Scientist: The target is a DUF7668 domain-containing protein from Pseudoalteromonas: MDAIKDIENEHPIASHWRPIIKRAVDAFSQNDFGLSTPIENIKPIPVDIALANKSYVSDYGEVLISLPEDTWETSCARWMGDYWQIIVDLFTENEGRSDLVLNGRVMVKNGNISLEIGLIYVP

The starting nanobody, numbered sequentially along its chain, is: EVQLVESGGGLVQAGGSLRLSCAASGSTSRILLMGWYRQAPGKQRVVVASISYRGRTYYSNSVKGRFTISRDNAKNTVYLQMNSLKPEDTAVYYCWLLDEDFDYYWGQGTQVTVSS

The predicted pose of the binder on its target:
């Protein structure tokens, strides 16, 4: 499914964004919240965000796992006029679907996707 | 532009209490999440507590049962009631928030010192 520019409604996350998001969460599941190895199409994560996310997940008390396909049924994107907001439902080993979400922004410039990782938290 | 102003820090003896406040000014956007992190000398900044717009709370295990977070949505203000304070609670406490545009902001911090 392609990205949808609809300022009034949420839509599923675009199919070609999903592998990029999965790679970020895979790194987080291995306790690499700073993306020590850069990932193509992902902006460097500010140190304060990386540390905040690491602290939040650690205190949440579960282990993040790789995103299953089920996340794409509930995770969403919203067009904001010049970028998309995304909310990704996170999964943990003992819970499966957890209370944790990852927020972020997706920008497309000259055909290039740029994912900006935001916060992990319980909404 | 959003600015966060913390208050209520200070020196207190172990077993005592403090109440921190943090007011967000300059913002008309809905604030999705507010909370507190702290940074002890020589340590990394770690989460203390957070509260969502609808009142759902989260607490670090180190403060559960002793600290209570609350918010006043009309004032865009978050409060942290800290009871039964211990020397290990000594830190700079930073207010933070996440707004509905997914922008996040930190305050300048307020020192809390708990003497034994």
């Amino acid at each position: 499914m392609d990205a949808i520019k609809d300022i009034e409604n949420e839509h599923p996350i675009a199919s070609h964004w999903r592998p990029i998001i999965k790679r970020a969460v895979d790194a987080f599941s291995q306790n690499d919240f700073g993306l020590s190895t850069p990932i193509e199409n992902i902006k460097p994560i500010p140190v304060d965000i990386a540390l905040a996310n690491k602290s939040y997940v650690s205190d949440y008390g579960e282990v993040l796992i790789s995103l299953p396909e089920d996340t794409w049924e509930t995770s969403c994107a919203r067009w904001m006029g010049d970028y998309w907001q995304i909310i990704v439902d996170l999964f943990t080993e003992n819970e499966g679907r957890s209370d944790l979400v990852l927020n972020g922004r997706v920008m497309v410039k000259n055909g290039n996707i740029s994912l900006e990782i935001g916060l992990i938290y319980v909404p | 532009e959003v600015q966060l102003v913390e208050s209520g820090g200070g020196l207190v003896q172990a077993g005592g209490s403090l109440r921190l406040s943090c007011a967000a000014s300059g913002s008309t956007s809905r604030i999705l999440l507010m909370g507190w992190y702290r940074q002890a000398p020589g340590k990394q900044r770690v989460v203390v507590a957070s509260i969502s717009y609808r009142g759902r709370t989260y607490y670090s295990n180190s403060v559960k049962g002793r600290f209570t977070i609350s918010r006043d949505n009309a004032k865009n203000t978050v409060y942290l009631q800290m009871n039964s304070l211990k020397p290990e609670d000594t830190a700079v406490y930073y207010c933070w928030l996440l707004d509905e545009d997914f922008d996040y902001y930190w305050g300048q911090g307020t020192q809390v010192t708990v003497s034994s």

Colleague: Every structure and binding change here comes from a computer prediction, not a measurement.

Scientist: Trial 1 is S50L/Y58F/F102S. The binder's S50 and Y58 hydrogen-bond to the target's Y56 and Y60 backbone, respectively, and F102 rests on target Q85, I87 and N103. How does the variant compare with the start?

Colleague: It is predicted to bind far more weakly, with no reliable pose. Two hydroxyls and a large ring disappear together, so the cause is unresolved.

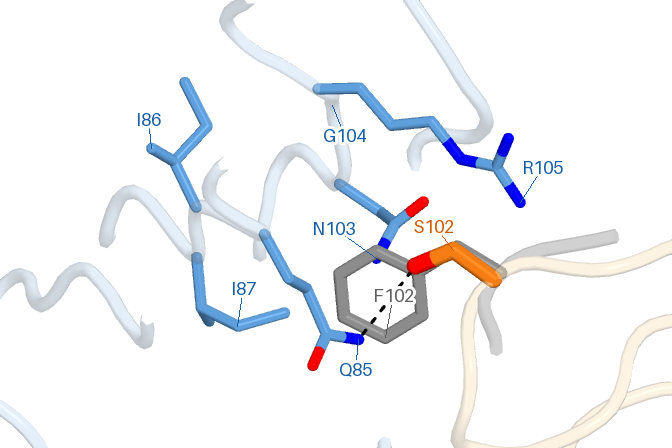
F102S near target Q85, I87 and N103, with the old side chain gray, the new one orange and target residues blue. Throughout, dashed lines are the polar contacts of just the one model drawn; some don't hold up in repeat predictions, and the text doesn't count them.

Scientist: Trial 2 is L98Y, at a CDR3 leucine touching target L119 and Y121. Would dropping it mean missing a better binder?

Colleague: No, predicted binding declines sharply. The tyrosine meets target N103 and hydrogen-bonds to the L119 backbone, but the binder's F102 leaves Q85 and I87, and its D103 loses a salt bridge to target R105. The larger ring may displace the rest of this loop.

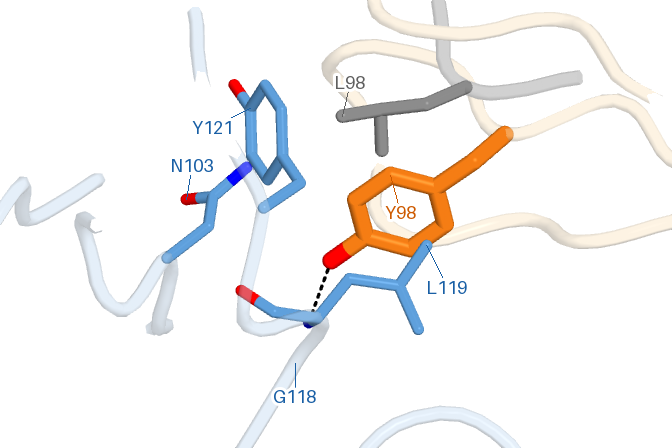
L98Y near target N103, L119 and Y121.

Scientist: Trial 3 is L33F/D101L. L33, in CDR1, lies against target Y121, and D101's backbone hydrogen-bonds to target Y83, Q85 and R105. What is the expected outcome?

Colleague: Probably much diminished binding, and the pose is uncertain. Crowding at 33 or the lost charge at 101 could be responsible.

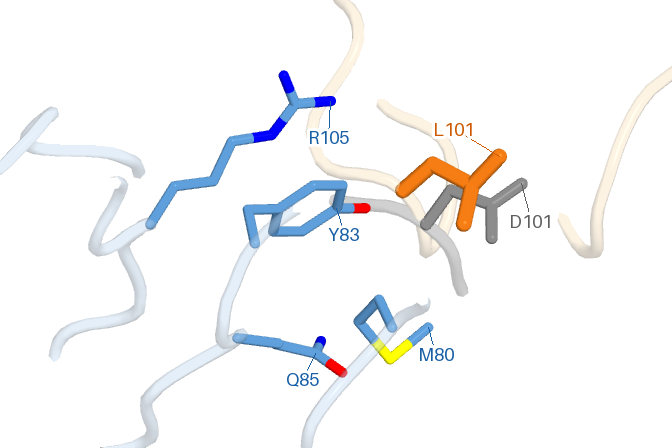
D101L near target Y83, Q85 and R105.

Scientist: Trial 4 is R56M/D101E. Besides changing D101, it replaces a CDR2 arginine that pairs with target D99 and touches V122. Could it tighten the hold?

Colleague: No, the modelled hold is looser. Methionine only grazes target P123, and E101 keeps backbone bonds to Y83 and R105 but not Q85. The missing salt bridge is a plausible cause, though it isn't isolated.

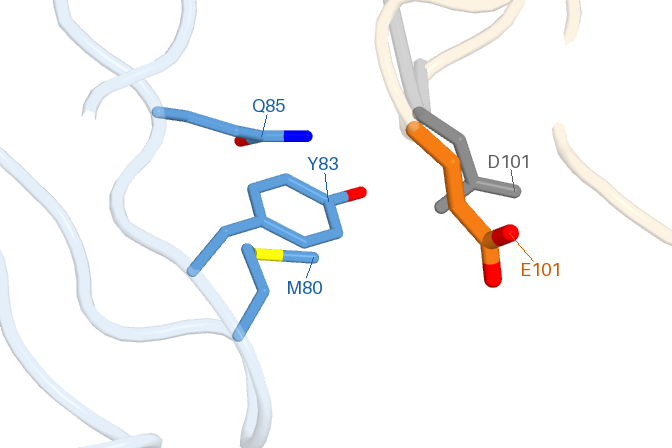
D101E near target M80, Y83 and Q85.

Scientist: Trial 5 is Y58K/F102N/Y104L. The binder's Y58 lies on target Y56 and D59, F102 on Q85, I87 and N103, and Y104 on I49. How does it compare with the running best?

Colleague: Predicted binding is far weaker, without a dependable pose. Removing three aromatic rings may cost too much packing at once.

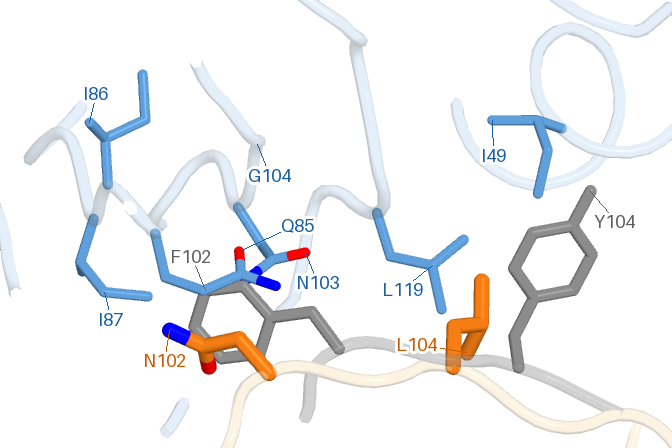
F102N and Y104L near target I49, Q85, I87 and N103.

Scientist: Trial 6 is Y104L alone, at that contact with target I49. Would I miss a better binder by skipping it?

Colleague: No, computed binding declines. Leucine still touches I49, so the contacts don't explain the loss.

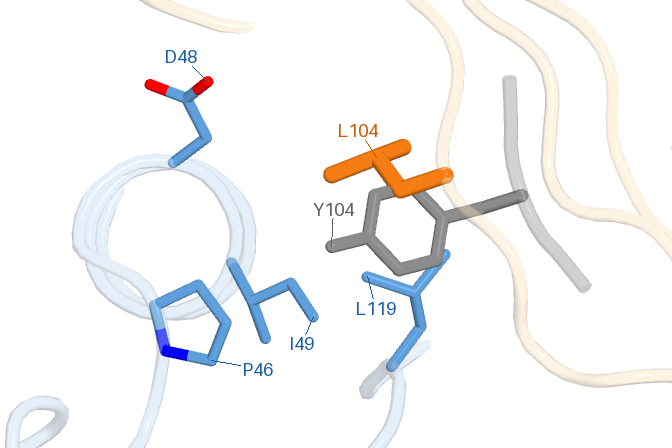
Y104L near target D48, I49 and L119.

Scientist: Trial 7 is F102N alone, replacing the ring on target Q85, I87 and N103. What should I expect?

Colleague: Probably diminished binding. Asparagine hydrogen-bonds to target N103 and touches G104, but leaves Q85 and I87. In this loop, the bond apparently doesn't repay the lost packing.

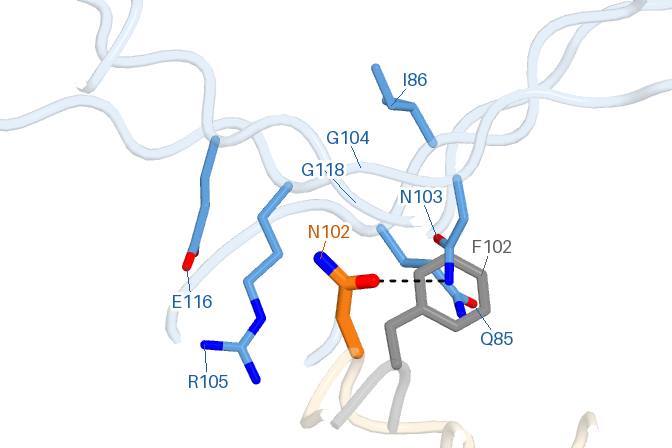
F102N near target Q85, N103 and G104.

Scientist: Trial 8 is L98Y/D101E/F102N, at the CDR3 positions facing target L119 and Y121, Y83 and R105, and Q85 and I87. Could that tighten the hold?

Colleague: Yes, the predicted hold is tighter, and this becomes the running best. Y98 hydrogen-bonds to target N103 and the L119 backbone, E101 packs against M80 and hydrogen-bonds to Y83, and N102 lies against R105. L98Y and F102N each hurt alone, so the mutations seem to depend on each other. Perhaps a smaller residue at 102 lets the tyrosine settle, although D101E may contribute too.

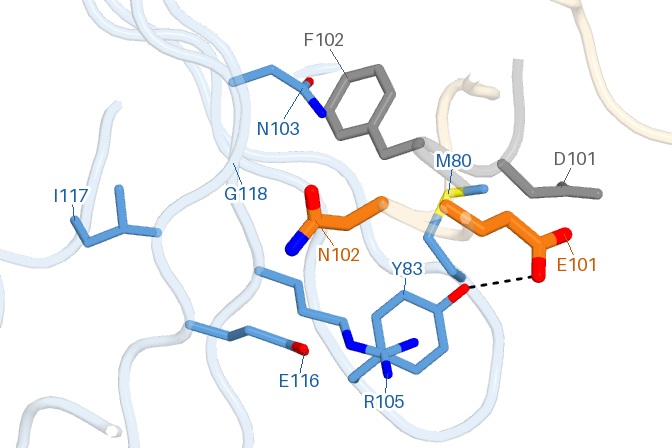
F102N and D101E near target M80, Y83, N103 and R105.

Scientist: Trial 9 is S52E/Y59L, in CDR2. The binder's S52 now touches target P123, while its Y59 only brushes target D59. How does this compare?

Colleague: It is predicted to bind far more weakly, with no trustworthy pose. P123 ends the target chain, and a larger, acidic neighbor may suit it poorly, but Y59L could also be responsible.

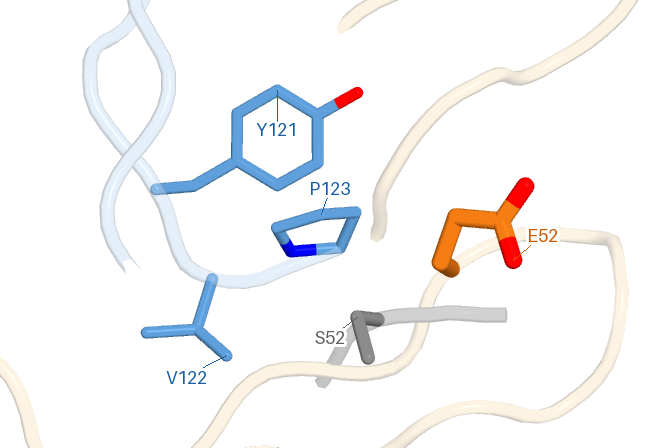
S52E near target Y121, V122 and P123.

Scientist: Trial 10 is L33R, where the leucine now contacts target L119 and Y121. I'm tempted to drop it. Would I miss anything?

Colleague: No, predicted binding falls steeply and no convincing pose emerges. A long, charged side chain probably fits badly against this hydrophobic patch.

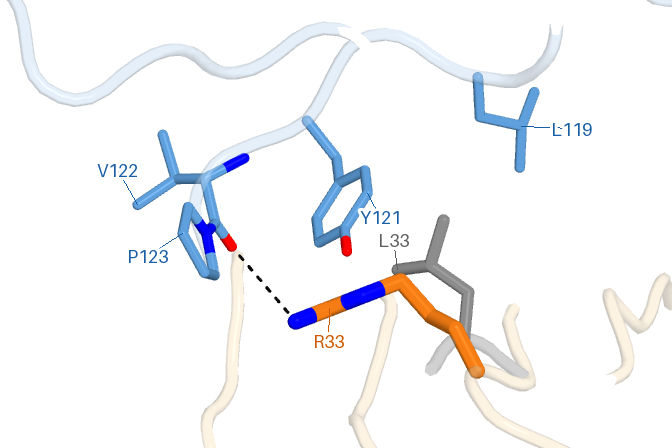
L33R near target L119 and Y121.

Scientist: Trial 11 is Y53D/R56S/Y98F. The binder's Y53 has no stable contact, R56 touches target V122, and Y98 hydrogen-bonds to target N103 and L119. What is the expected outcome?

Colleague: Probably much diminished binding. S56 bonds to the backbone of target V122 and P123, but F98 keeps only packing. The binder's E100 also loses a salt bridge to target R78, and E101 loses M80 and its bond to Y83. The missing hydroxyl may unsettle CDR3, though the other mutations share suspicion.

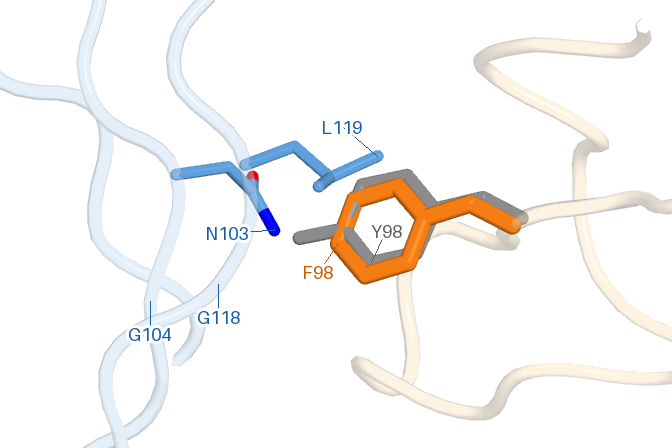
Y98F near target N103, G118 and L119.

Scientist: Trial 12 is Y53D/Y58F/Y98F, repeating two of those changes and replacing Y58, which hydrogen-bonds to target S55 and lies along Y56 and D59. Could it hold more tightly?

Colleague: No, the modelled hold is looser. Both phenylalanines keep their packing but lose the hydrogen bonds, and the links to target R78 and Y83 go again. That suggests the hydroxyls matter, without separating them from Y53D.

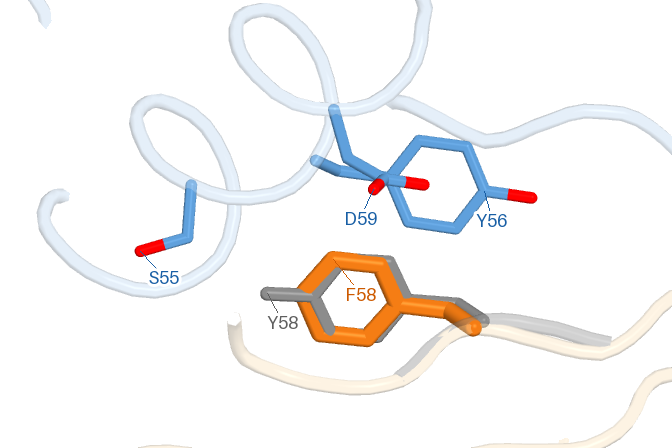
Y58F near target S55, Y56 and D59.

Scientist: Trial 13 is L33P/Y58R, at the contacts with target L119 and Y121 and with the helix carrying S55, Y56 and D59. How does it fare against the running best?

Colleague: Predicted binding is far weaker, and the binder can't be placed reliably. Proline might distort its backbone, or arginine might fail to replace the ring's packing.

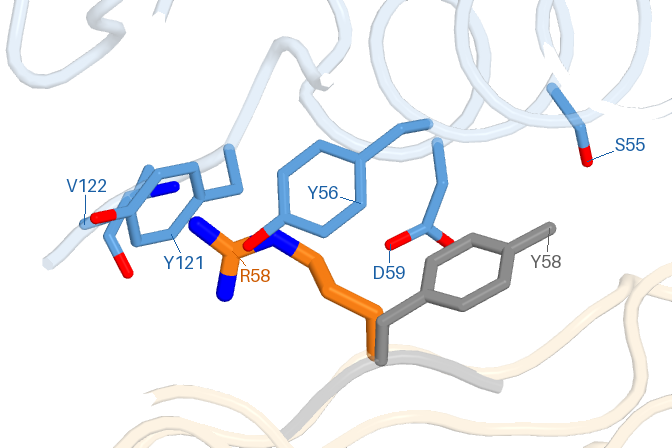
Y58R, laid onto the earlier design's pose, near target S55, Y56 and D59.

Scientist: Trial 14 is Y58L/Y98W, replacing the tyrosines bonded to target S55 and to N103 and L119. Would leaving it out cost me a better binder?

Colleague: No, computed binding declines. L58 touches target Y56, D59 and Y60, and W98 touches I49, G118 and L119, but neither hydrogen-bonds. Salt bridges to target D59 and R78 vanish, while one to D99 returns. Hydrophobic contact alone seems a poor substitute for these tyrosines.

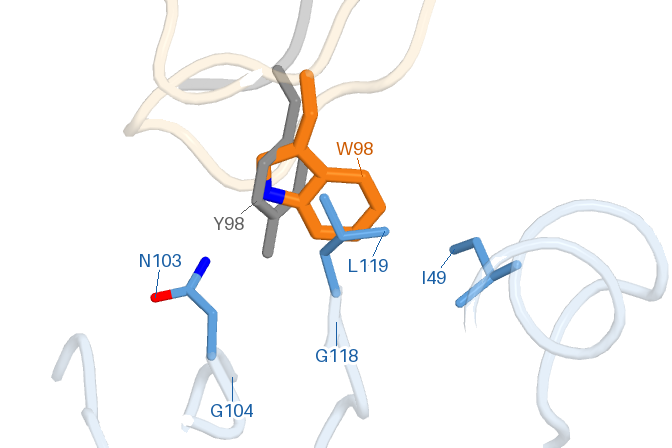
Y98W near target I49, G118 and L119.

Scientist: Trial 15 is L33K/S52K/Y104N. L33 touches target L119 and Y121, S52 touches P123, and Y104 touches I49 and L119. What is expected?

Colleague: Probably much diminished binding, with the pose unresolved. All three put charged or polar groups against largely nonpolar partners, which may explain it.

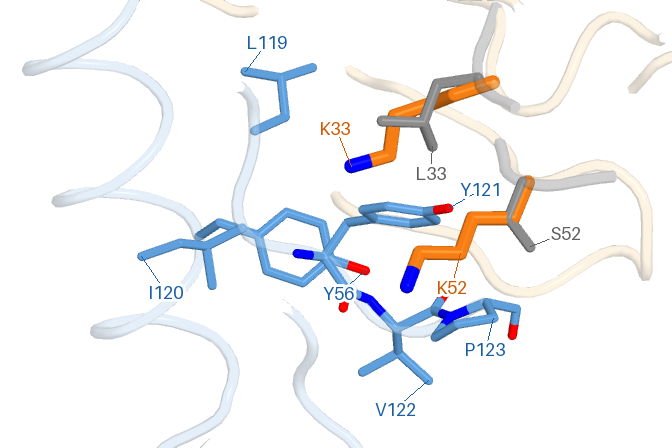
L33K and S52K, laid onto the earlier design's pose, near target L119, Y121 and P123.

Scientist: Trial 16 is L33A/D99N. L33 sits against target L119 and Y121, and the binder's D99 just skims target N103. Could this tighten the hold?

Colleague: Yes, the predicted hold is tighter, making this the running best. A33 touches only Y121, and N99 has no lasting contact. The framework's Y37 and V47 gain hydrogen bonds to target A52 and S55, although the binder's R30 comes near the like-charged target R78. A smaller residue at 33 may improve seating, or neutralizing 99 may help the loop; the two aren't separated.

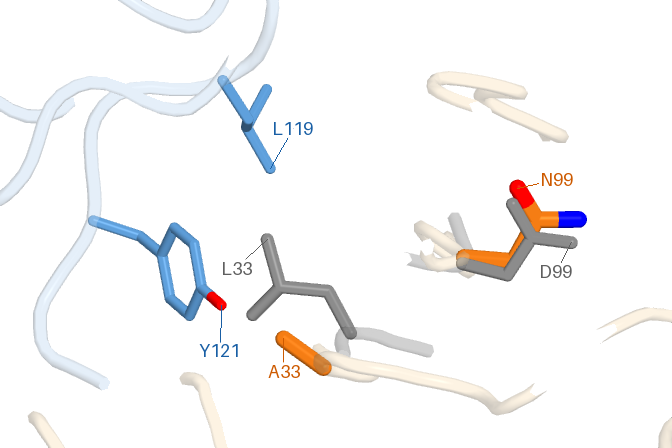
L33A and D99N, with target L119 and Y121 drawn.

Scientist: Trial 17 is Y104L, with the tyrosine now touching target D48, I49, A52 and L119. How does it compare with the running best?

Colleague: It is predicted to bind more tightly and is carried forward. Leucine keeps all those contacts except A52, and the binder's W106 gains a hydrogen bond to target D48. The same mutation hurt the starting design, so its value depends on its surroundings. The remodelled loop may now fit better with a smaller hydrophobic residue.

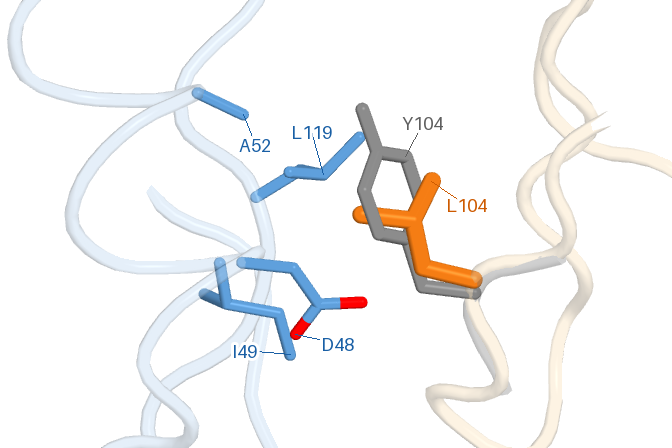
Y104L near target D48, I49, A52 and L119.

Scientist: Trial 18 is Y59F/E101V/N102Y. The binder's Y59 grazes target D59, E101's backbone bonds to R105, and N102 touches R105 and bonds to the I117 backbone. Would dropping it mean missing a better binder?

Colleague: No, predicted binding declines sharply. F59 makes no steady contact and V101 keeps the backbone bond. Y102 spreads over target Q85 and N103 to R105, gaining hydrogen bonds but leaving I117. Added contacts evidently don't ensure improvement; a ring at 102 may again conflict with Y98, though that isn't isolated.

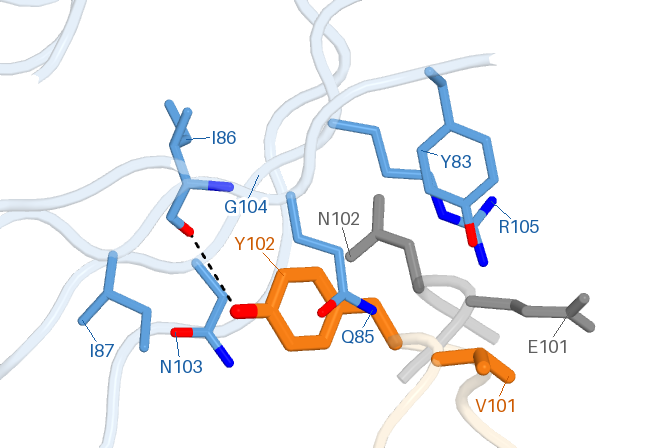
N102Y and E101V near target Y83, Q85, N103 and R105.

Scientist: Trial 19 is E100D/N102H/L104Y. E100 touches target M80, N102 meets R105 and I117, and L104 rests on D48, I49 and L119. What is the likely outcome?

Colleague: Probably much diminished binding. D100 trades M80 for a backbone bond to target Q85, H102 shifts toward Q85 and G104, and Y104 keeps only I49. The binder's Y98 loses its bond to target N103. That fits the crowding idea, but this also undoes the helpful Y104L.

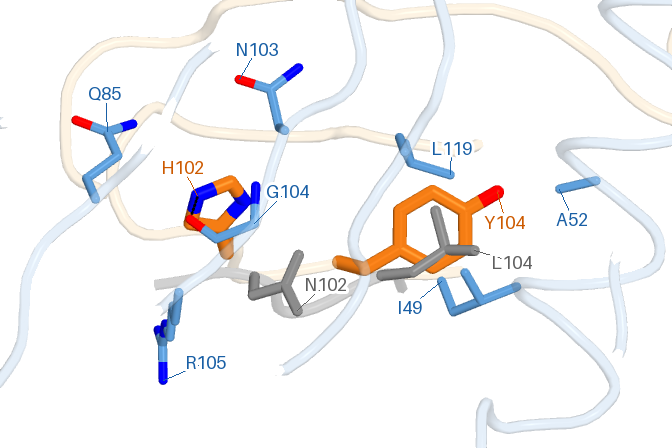
N102H and L104Y near target I49, Q85, N103 and L119.

Scientist: Which design is best overall?

Colleague: The one from trial 17, carrying L33A/L98Y/D99N/D101E/F102N/Y104L. It is predicted to bind far better than the start, with a confidently modelled interface.

Its sequence is: EVQLVESGGGLVQAGGSLRLSCAASGSTSRILAMGWYRQAPGKQRVVVASISYRGRTYYSNSVKGRFTISRDNAKNTVYLQMNSLKPEDTAVYYCWLYNEENDLYWGQGTQVTVSS

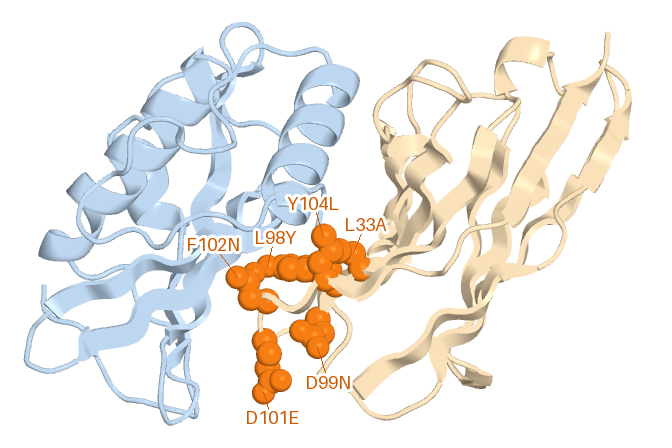
The final complex, with the target pale blue, the binder pale orange and side chains that differ from the start as orange spheres.

Scientist: So what does this target want from a binder?

Colleague: The predictions favor covering both its helix and its strands. Along the helix, the binder's Y58 supplies a ring and hydrogen bonds around target Y56, D59 and Y60, supported by Y37, V47, S50 and W106. Binder R56 pairs with target D99, and a small S52 meets P123.

On the strands, they favor tyrosine at binder position 98, bonding to target N103 and the L119 backbone, together with E101 and a compact, polar N102 beside target R105. In that setting, alanine at 33 against target Y121, accompanied by N99, and leucine at 104 against I49 and L119 do best.

They disfavor bulk or charge at 33 and 52, replacing the tyrosines at 58 and 98, and a ring at 102 alongside Y98, though most of that evidence comes from combined mutations. They also favor judging CDR3 as a unit, since a mutation that hurts alone can belong in a better design.